The binder, an antibody Fv, covered a largely acidic surface of strands and loops, dotted with tyrosines, on a WG repeat-containing protein from Erysipelotrichia. Every structure and binding outcome described here came from computation rather than experiment.

Target sequence: MPVIVDSFNKNIYIGDKMVGYIGRNVLYINGHKFADISDDGIISYGEYEVGYVDDDNSIIIRDEEAGYIDGDGNFRFYNIKL

Starting design: VH: QVQLQQPGAELVKPGASVKLSCKASGYTSTRSSIHWVKQRPGRGLEWIGRILLLSDITAYNEKFKSKATLQVDKPSSTAYMQLSSLTSEDSAVYYCARPIKVGGYYFGYWGQGTTLTVSS VL: QAVVTQESALTTSPGETVTLTCRSSTGAVTGDHDANWVQEKPDHLFTGLIGGTSNRMPGVPARFSGSLIGDKAALTITGGQTEDEAIYFCALRYEEVWVFGGGTKLTVL

Predicted complex (target, then binder):
């Protein structure tokens, strides 16, 4: 199942701090477009594919586990650099 | 239905290593993960670590970083946990568990467990 | 490492409501701890009940519910049944790692 269907209009957190939200196929952080995310979970910075969401809702960016999608559909990034 | 197949028992000597397997069968995804859990009588459950089957990225409970090594064979959807330098404290039942695809359920499916006995 | 604490034992009766709690040594349990609840019945039969704090796993009876109450995660069994006698574990996420609680033995008399 596409993870993005469950995340539309959900929040983005770094740690417990809400920093943004998920629009239609777009991650918005601090009021700006941060990344695109396809319906099948591919994450892009501009024209570069840089990561993906796996079926276990782990968020992988540049071969590192950057966070996860919680049970409510929010994106939760670890307290590390995006 | 998803099933996680584990050997029922392993008997090993102190100081040796053992490699426990957890094979997913039924309808499964290569973008899945396998968690490993230790159970000793009266001590509850201890989370050992987890491996992502596609990326091979691991996470470990710090207590187990020098004891356990998680690996995956992607074509067979089989996860392995190697336990090294075995002592009597490693005698336990070891479970693998995996998420349900719907978010938030990380311990939805469980294997039957492998009973590891470390004895002289 | 964080310690996750549960009641060691609770007793209830058929038809009564009982609430099990799950406390984190690091502070209040929030949504980012992604609480999971697991039931262990005799012969090492483990069944996932709740994930994402409050989301019931498909096929789990509606009498099981998950929530945050005060600073803790909670599993509530509304109208408990004799078959609910089991050990219940919570697991809390701390970024990429998980910590299980010690488990609550629920007796239904």
């Amino acid at each position: 199942m596409p993870v993005i269907v469950d995340s539309f209009n959900k929040n983005i957190y770094i740690g417990d701090k809400m920093v943004g939200y998920i629009g239609r196929n777009v991650l918005y952080i601090n009021g700006h477009k941060f990344a695109d995310i396809s319906d099948d979970g591919i994450i892009s910075y501009g024209e570069y594919e840089v990561g993906y969401v796996d079926d276990d809702n782990s968020i992988i960016i540049r071969d590192e586990e950057a966070g996860y999608i919680d049970g409510d559909g929010n994106f939760r990034f670890y307290n590390i650099k995006l | 239905q998803v099933q996680l197949q584990q050997p029922g028992a392993e008997l090993v000597k102190p100081g040796a290593s053992v490699k426990l397997s957890c094979k997913a069968s039924g309808y499964t995804s290569t973008r899945s993960s396998i968690h490993w859990v230790k159970q000793r009588p009266g001590r509850g459950l201890e989370w050992i670590g987890r491996i992502l089957l596609l990326s091979d990225i691991t996470a470990y409970n710090e207590k187990f970083k020098s004891k356990a090594t998680l690996q995956v064979d992607k074509p067979s959807s089989t996860a392995y946990m190697q336990l090294s330098s075995l002592t009597s404290e490693d005698s336990a039942v070891y479970y693998c568990a995996r998420p349900i695809k719907v978010g938030g359920y990380y311990f939805g499916y469980w294997g039957q467990g492998t009973t590891l006995t470390v004895s002289s | 490492q964080a310690v996750v604490t549960q009641e060691s034992a609770l007793t209830t009766s058929p038809g009564e409501t009982v609430t099990l709690t799950c406390r984190s040594s690091t502070g209040a349990v929030t949504g980012d701890h992604d609480a999971n609840w697991v039931q262990e019945k005799p012969d090492h039969l483990f069944t996932g009940l709740i994930g994402g704090t409050s989301n019931r796993m498909p096929g789990v009876p509606a009498r099981f519910s998950g929530s945050l109450i005060g600073d803790k995660a909670a599993l509530t069994i509304t109208g408990g049944q004799t078959e609910d006698e089991a050990i219940y574990f919570c697991a809390l996420r701390y970024e990429e790692v998980w910590v299980f609680g010690g488990g609550t033995k629920l007796t239904v008399l």

Numbering is sequential along each chain; binder residues are marked VH or VL, and all others belong to the target. At the start, VH met the acidic run Asp54, Asp55 and Asp56, along with Tyr52, Ile60 and Glu65, while VL lay against Tyr68, Arg76 and Tyr78. Each round was compared with the parent sequence, the best design up to that point.

## Round 1: VH S29T and R50H

Given VH S29T and R50H, the variant was expected to bind far more weakly than the parent sequence. VH Ser29 had hydrogen-bonded to Asp55, and VH Arg50 had formed a salt bridge with Glu65. Histidine, shorter and mostly neutral, would replace that bridge poorly, but the variant could not be placed reliably, and neither mutation was isolated.

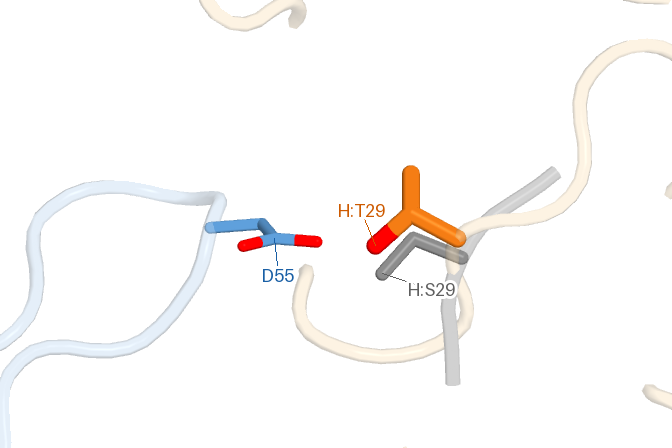
VH S29T overlaid on the parent's pose near Asp55, with the old side chain gray, the new one orange and target residues blue. Dashes in these pictures mark polar contacts in a single prediction; the text counts only contacts that most of the models share.

## Round 2: VL E96R

Predicted binding with VL E96R improved greatly. Both side chains rested against Tyr78, but the charge reversal probably suited this acidic surface. Elsewhere, VH His35, Arg50 and Leu52 gained contacts with Asp56, while VL lost some with Tyr68 and Tyr78. The mutation was carried forward.

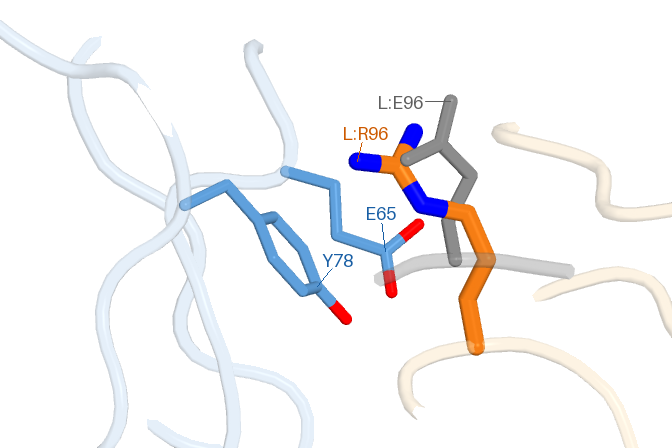
VL E96R beside Glu65 and Tyr78.

## Round 3: VL W98Y

VL W98Y weakened modelled binding. The tryptophan had made no consistent target contact, and the tyrosine only grazed Asp56. VH Ser33, His35 and Leu52 each lost a contact with that aspartate, suggesting that the larger ring supported the surrounding site.

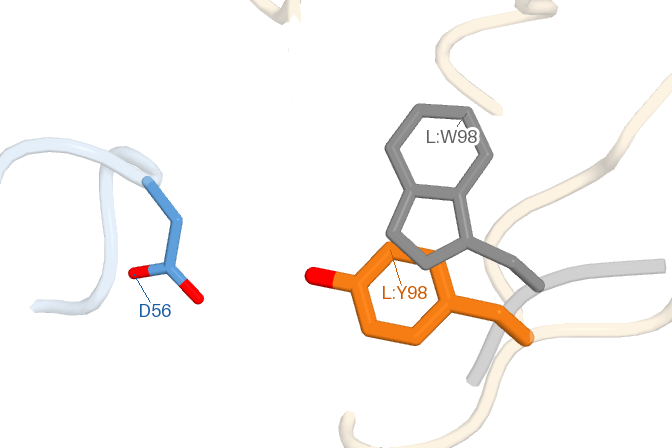
VL W98Y near Asp56.

## Round 4: VH R31Y

For VH R31Y, the prediction was a loss of affinity. Tyrosine kept the contacts with Tyr52, Asp54 and Asp55 and reached Met1 and Pro2, but lost the arginine's hydrogen bond to the Asp40 backbone. The added packing apparently could not replace that bond and the positive charge.

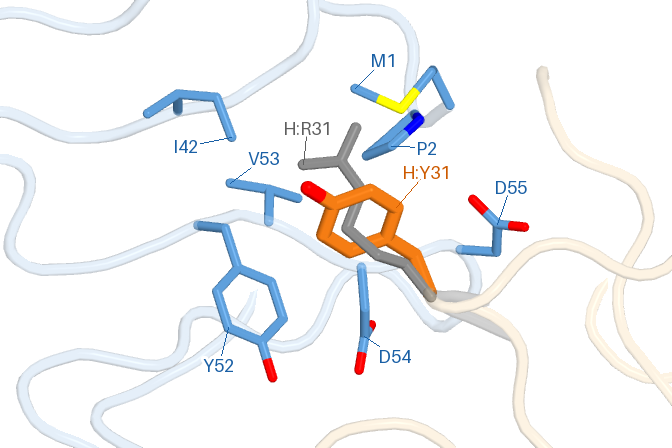
VH R31Y among Met1, Pro2, Tyr52, Asp54 and Asp55.

## Round 5: VH S32F

VH S32F gave what was likely a poorer binder than the parent sequence. The serine had only brushed Asp55, whereas phenylalanine lay against it and made a backbone hydrogen bond to Asp54. These gains did not explain the decline, though a greasy ring may be costly beside carboxylates.

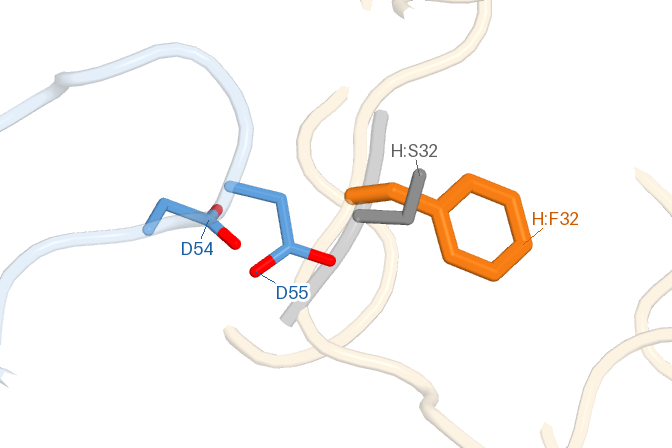
VH S32F beside Asp54 and Asp55.

## Round 6: VH L53T and VL D32E

With VH L53T and VL D32E, the binder's predicted grip tightened. VH position 53 had no lasting target contact either way. VL Glu32 kept the aspartate's salt bridge with Arg76 and bonded to Tyr68 through its backbone, while escaping a close approach to the like-charged Asp70. That relief may have helped, though the mutations were not separated. Both were carried forward.

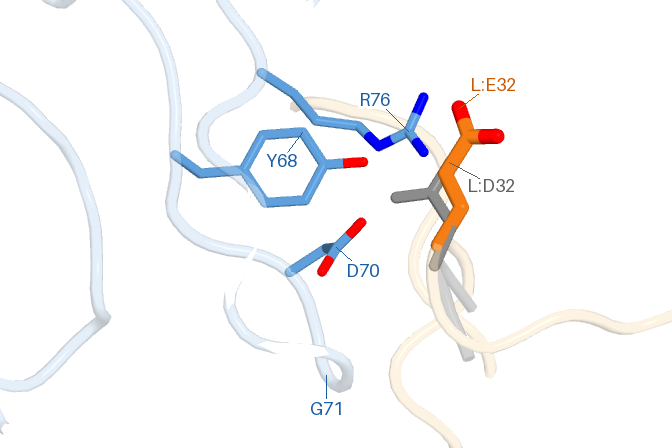
VL D32E among Tyr68, Asp70, Gly71 and Arg76.

## Round 7: VL R96W

The VL R96W variant was expected to fall far short of the parent sequence. By now VL Arg96 formed a salt bridge with Glu65, which tryptophan lost while still touching Tyr78. Since glutamate had also fared much worse here, positive charge seemed to matter more than packing.

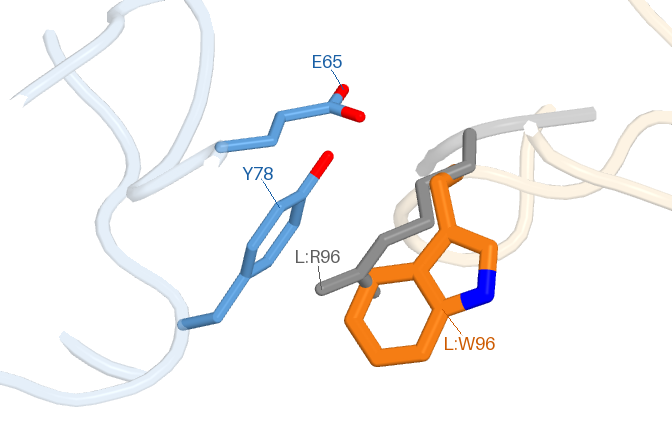
VL R96W beside Glu65 and Tyr78.

## Round 8: VH S29T and VL R93W

Computed binding with VH S29T and VL R93W worsened sharply. VH Thr29 preserved the hydrogen bond to Asp55. VL Trp93 stayed against Tyr68 but lost the arginine's bond to the Asp56 backbone, and VL Arg96 let go of Glu65. The tryptophan was the likelier cause, though it was not tested alone.

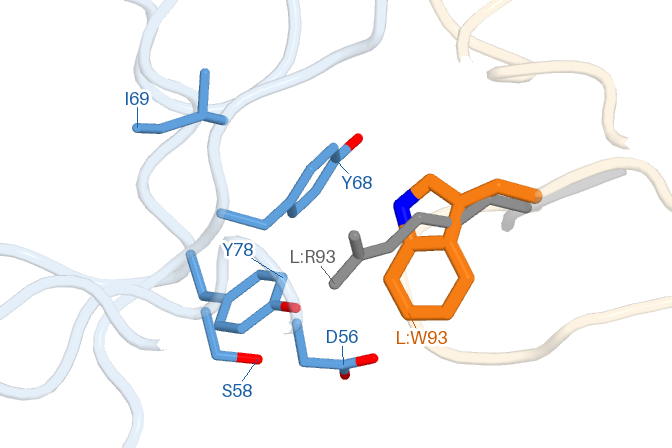
VL R93W near Asp56, Ser58 and Tyr68.

## Round 9: VL D34Q and E95I

Together, VL D34Q and E95I greatly weakened predicted binding. VL Gln34 extended the aspartate's contact with Gly71 to Asp70 and the Ile69 backbone, while VL Ile95 touched Tyr78 as glutamate had. VL Arg93 again lost its bond to the Asp56 backbone, hinting at a shifted fit that could not be assigned to either mutation.

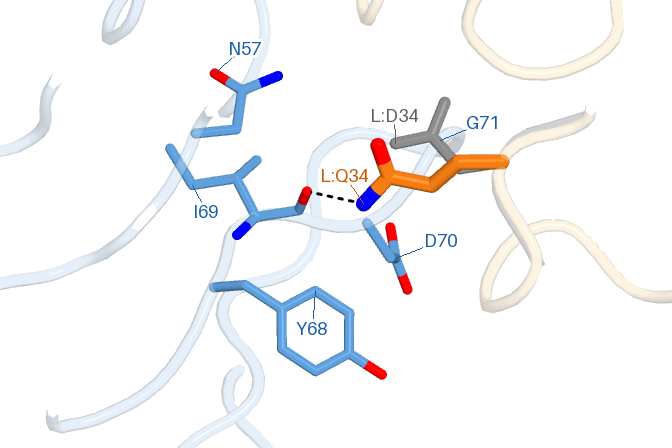
VL D34Q beside Ile69, Asp70 and Gly71.

## Round 10: VL D34S

VL D34S brought a predicted gain of affinity. Serine only skimmed Gly71, where aspartate had packed, but VH Arg98 gained a salt bridge with Asp55 and VL Arg93 a hydrogen bond to Ser58. Shedding negative charge near Asp70 without adding bulk plausibly helped. The mutation was carried forward.

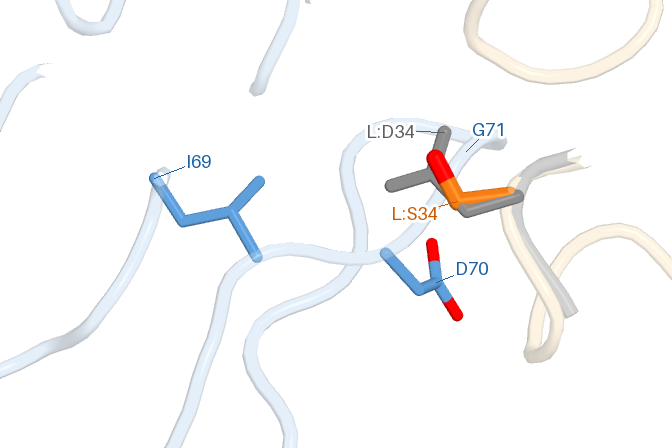
VL D34S near Ile69, Asp70 and Gly71.

## Round 11: VH R98H

VH R98H left the binder likely on par with the parent sequence, which was retained. Histidine lost the salt bridge with Asp55 and found no stable replacement, so that bridge apparently contributed little.

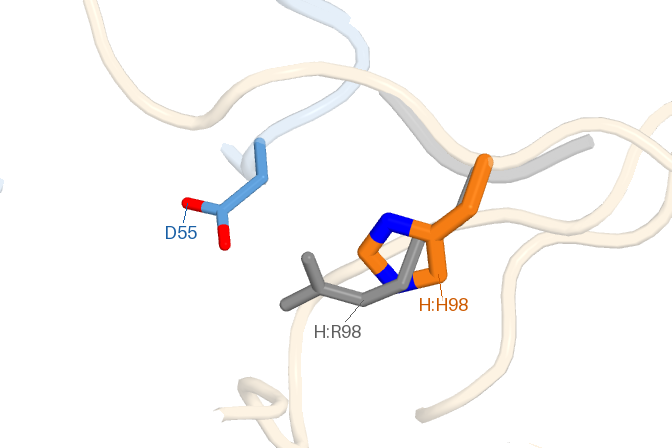
VH R98H near Asp55.

## Round 12: VH S32A and S33E

VH S32A and S33E loosened the modelled grip severely. VH position 32 touched the target only lightly either way. VH Ser33 had hydrogen-bonded to Asp56; glutamate kept a backbone bond but brought a like charge close, and VH His35 and Arg50 lost their bonds to Asp56. Repulsion was the probable cause, although the pair was not separated.

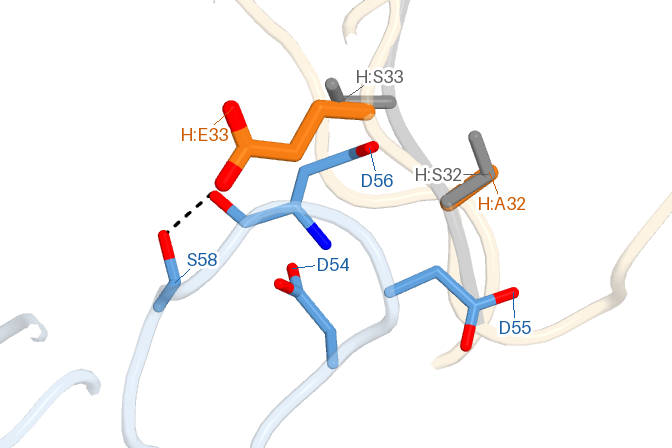
VH S32A and S33E beside Asp54, Asp55 and Asp56.

## Round 13: VH L52W

Given VH L52W, the variant was expected to trail the parent sequence. Leucine had nestled against Asp56 and Ser58. Tryptophan spread to Asp54, Ile60 and Glu65 but left Asp56, which also lost its salt bridge with VH Arg50. The ring may have been too large.

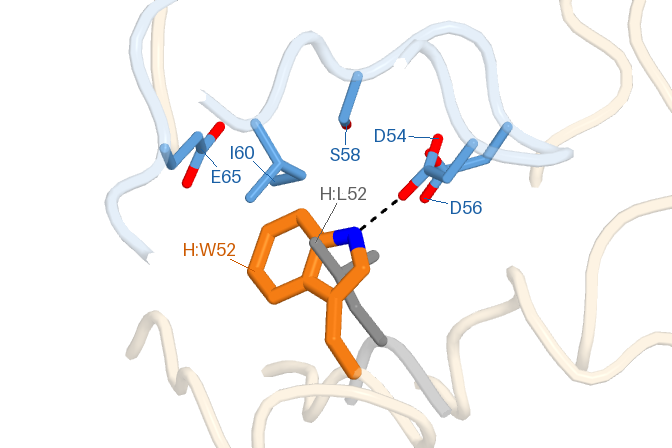
VH L52W among Asp54, Asp56, Ser58, Ile60 and Glu65.

## Round 14: VH L52R

Predicted binding with VH L52R worsened. Arginine replaced the leucine's packing with salt bridges to Asp54, Asp56 and Glu65, yet VH Ser33 and His35 lost contacts with Asp56. As with tryptophan, a larger residue seemed to disturb its neighbors, here despite complementary charge.

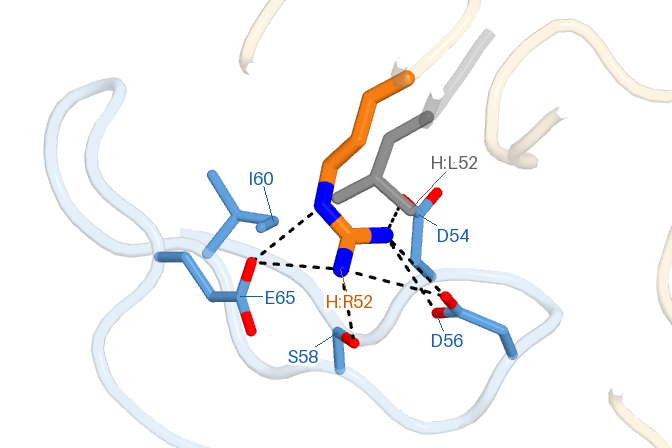
VH L52R among Asp54, Asp56, Ser58, Ile60 and Glu65.

## Round 15: VH S33N and L54F

VH S33N and L54F left computed binding about as it was. VH Asn33 stayed against Asp56 but hydrogen-bonded to Asp54 instead, and VH Phe54 touched Tyr52 more lightly than leucine had. Gains and losses elsewhere may have balanced, and neither mutation was kept.

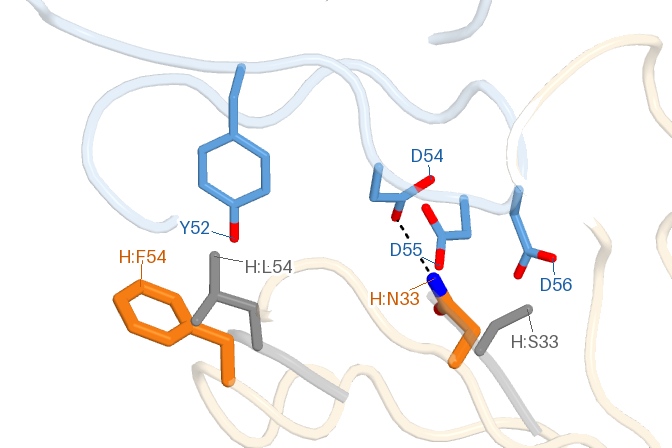
VH S33N and L54F near Tyr52, Asp54 and Asp56.

## Round 16: VL E95I

For VL E95I alone, a loss of affinity was predicted. Isoleucine still met Tyr78, but the hydrogen bonds from VL Glu32 to Tyr68 and VL Arg93 to Ser58 disappeared. The glutamate may have helped position these loops, so removing an acid was not automatically useful.

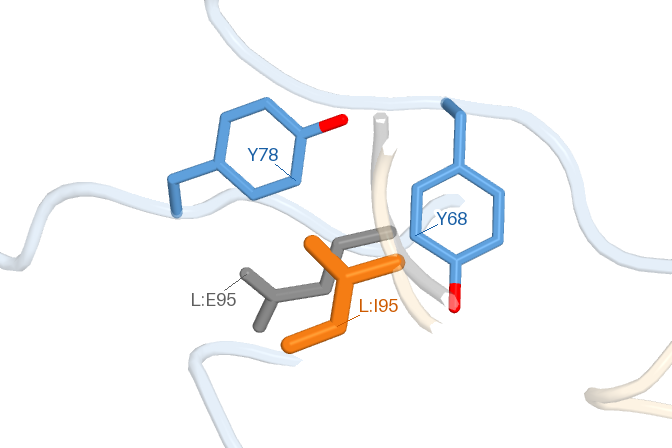
VL E95I near Tyr68 and Tyr78.

## Round 17: VH R31N and G103D

VH R31N with G103D likely made a poorer binder. VH Asn31 retained contacts with Asp54 and Asp55, but lost the arginine's packing on Tyr52 and its bonds to the Asp40 and Val53 backbones. VH Gly103 had grazed Met1 and Asp6, whereas aspartate held no contact. Both mutations made the binder more negative, and either could have hurt.

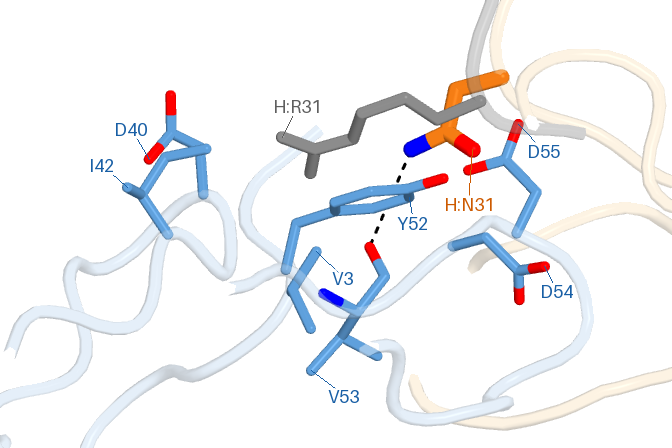
VH R31N among Asp40, Tyr52, Val53, Asp54 and Asp55.

## Round 18: VH Y105F and VL R93Y

After VH Y105F and VL R93Y, the predicted grip was looser. VH Phe105 brushed Asp55 and Asn57, where tyrosine had made no regular contact. VL Tyr93 stayed on Tyr68 and hydrogen-bonded to Tyr78, but gave up the arginine's bonds to Asp56 and Ser58. Losing those probably mattered, though the mutations were not separated.

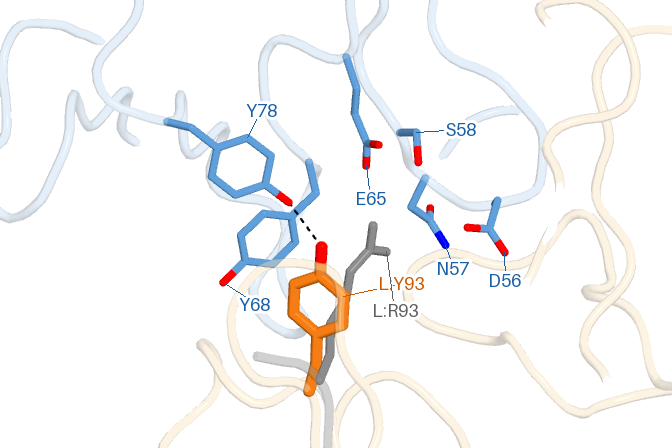
VL R93Y among Asp56, Ser58, Tyr68 and Tyr78.

## What the predictions favored

The best design came from round 10 and combined VH L53T with VL D32E, D34S and E96R. It was predicted to bind far better than the starting design.

Final design: VH: QVQLQQPGAELVKPGASVKLSCKASGYTSTRSSIHWVKQRPGRGLEWIGRILTLSDITAYNEKFKSKATLQVDKPSSTAYMQLSSLTSEDSAVYYCARPIKVGGYYFGYWGQGTTLTVSS VL: QAVVTQESALTTSPGETVTLTCRSSTGAVTGEHSANWVQEKPDHLFTGLIGGTSNRMPGVPARFSGSLIGDKAALTITGGQTEDEAIYFCALRYERVWVFGGGTKLTVL

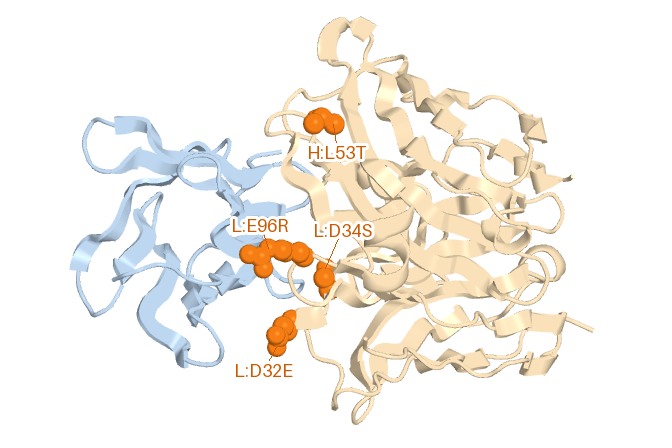
The whole final complex, with the target pale blue, the binder pale orange and side chains that differ from the start as orange spheres.

The predictions favored a polar, positively charged surround for Asp56, supplied by VH Ser33, His35 and Arg50 and VL Arg93, with a compact leucine at VH 52 and tryptophan behind them at VL 98. They also favored arginine at VH 31, reaching backbone groups beside the acidic run, and at VL 96, near Glu65 and Tyr78. VH Leu54 and Ile57 provided nonpolar packing against Tyr52 and Ile60. Small, neutral serine suited VL 34, while glutamate had a place at VL 32, facing Arg76, and at VL 95.

The predictions argued against acid beside Asp56, bulk at VH 32 or 52, and aromatic replacements for the interface arginines. Extra contacts, even salt bridges, did not bring better predicted binding when they came at the expense of the network around Asp56.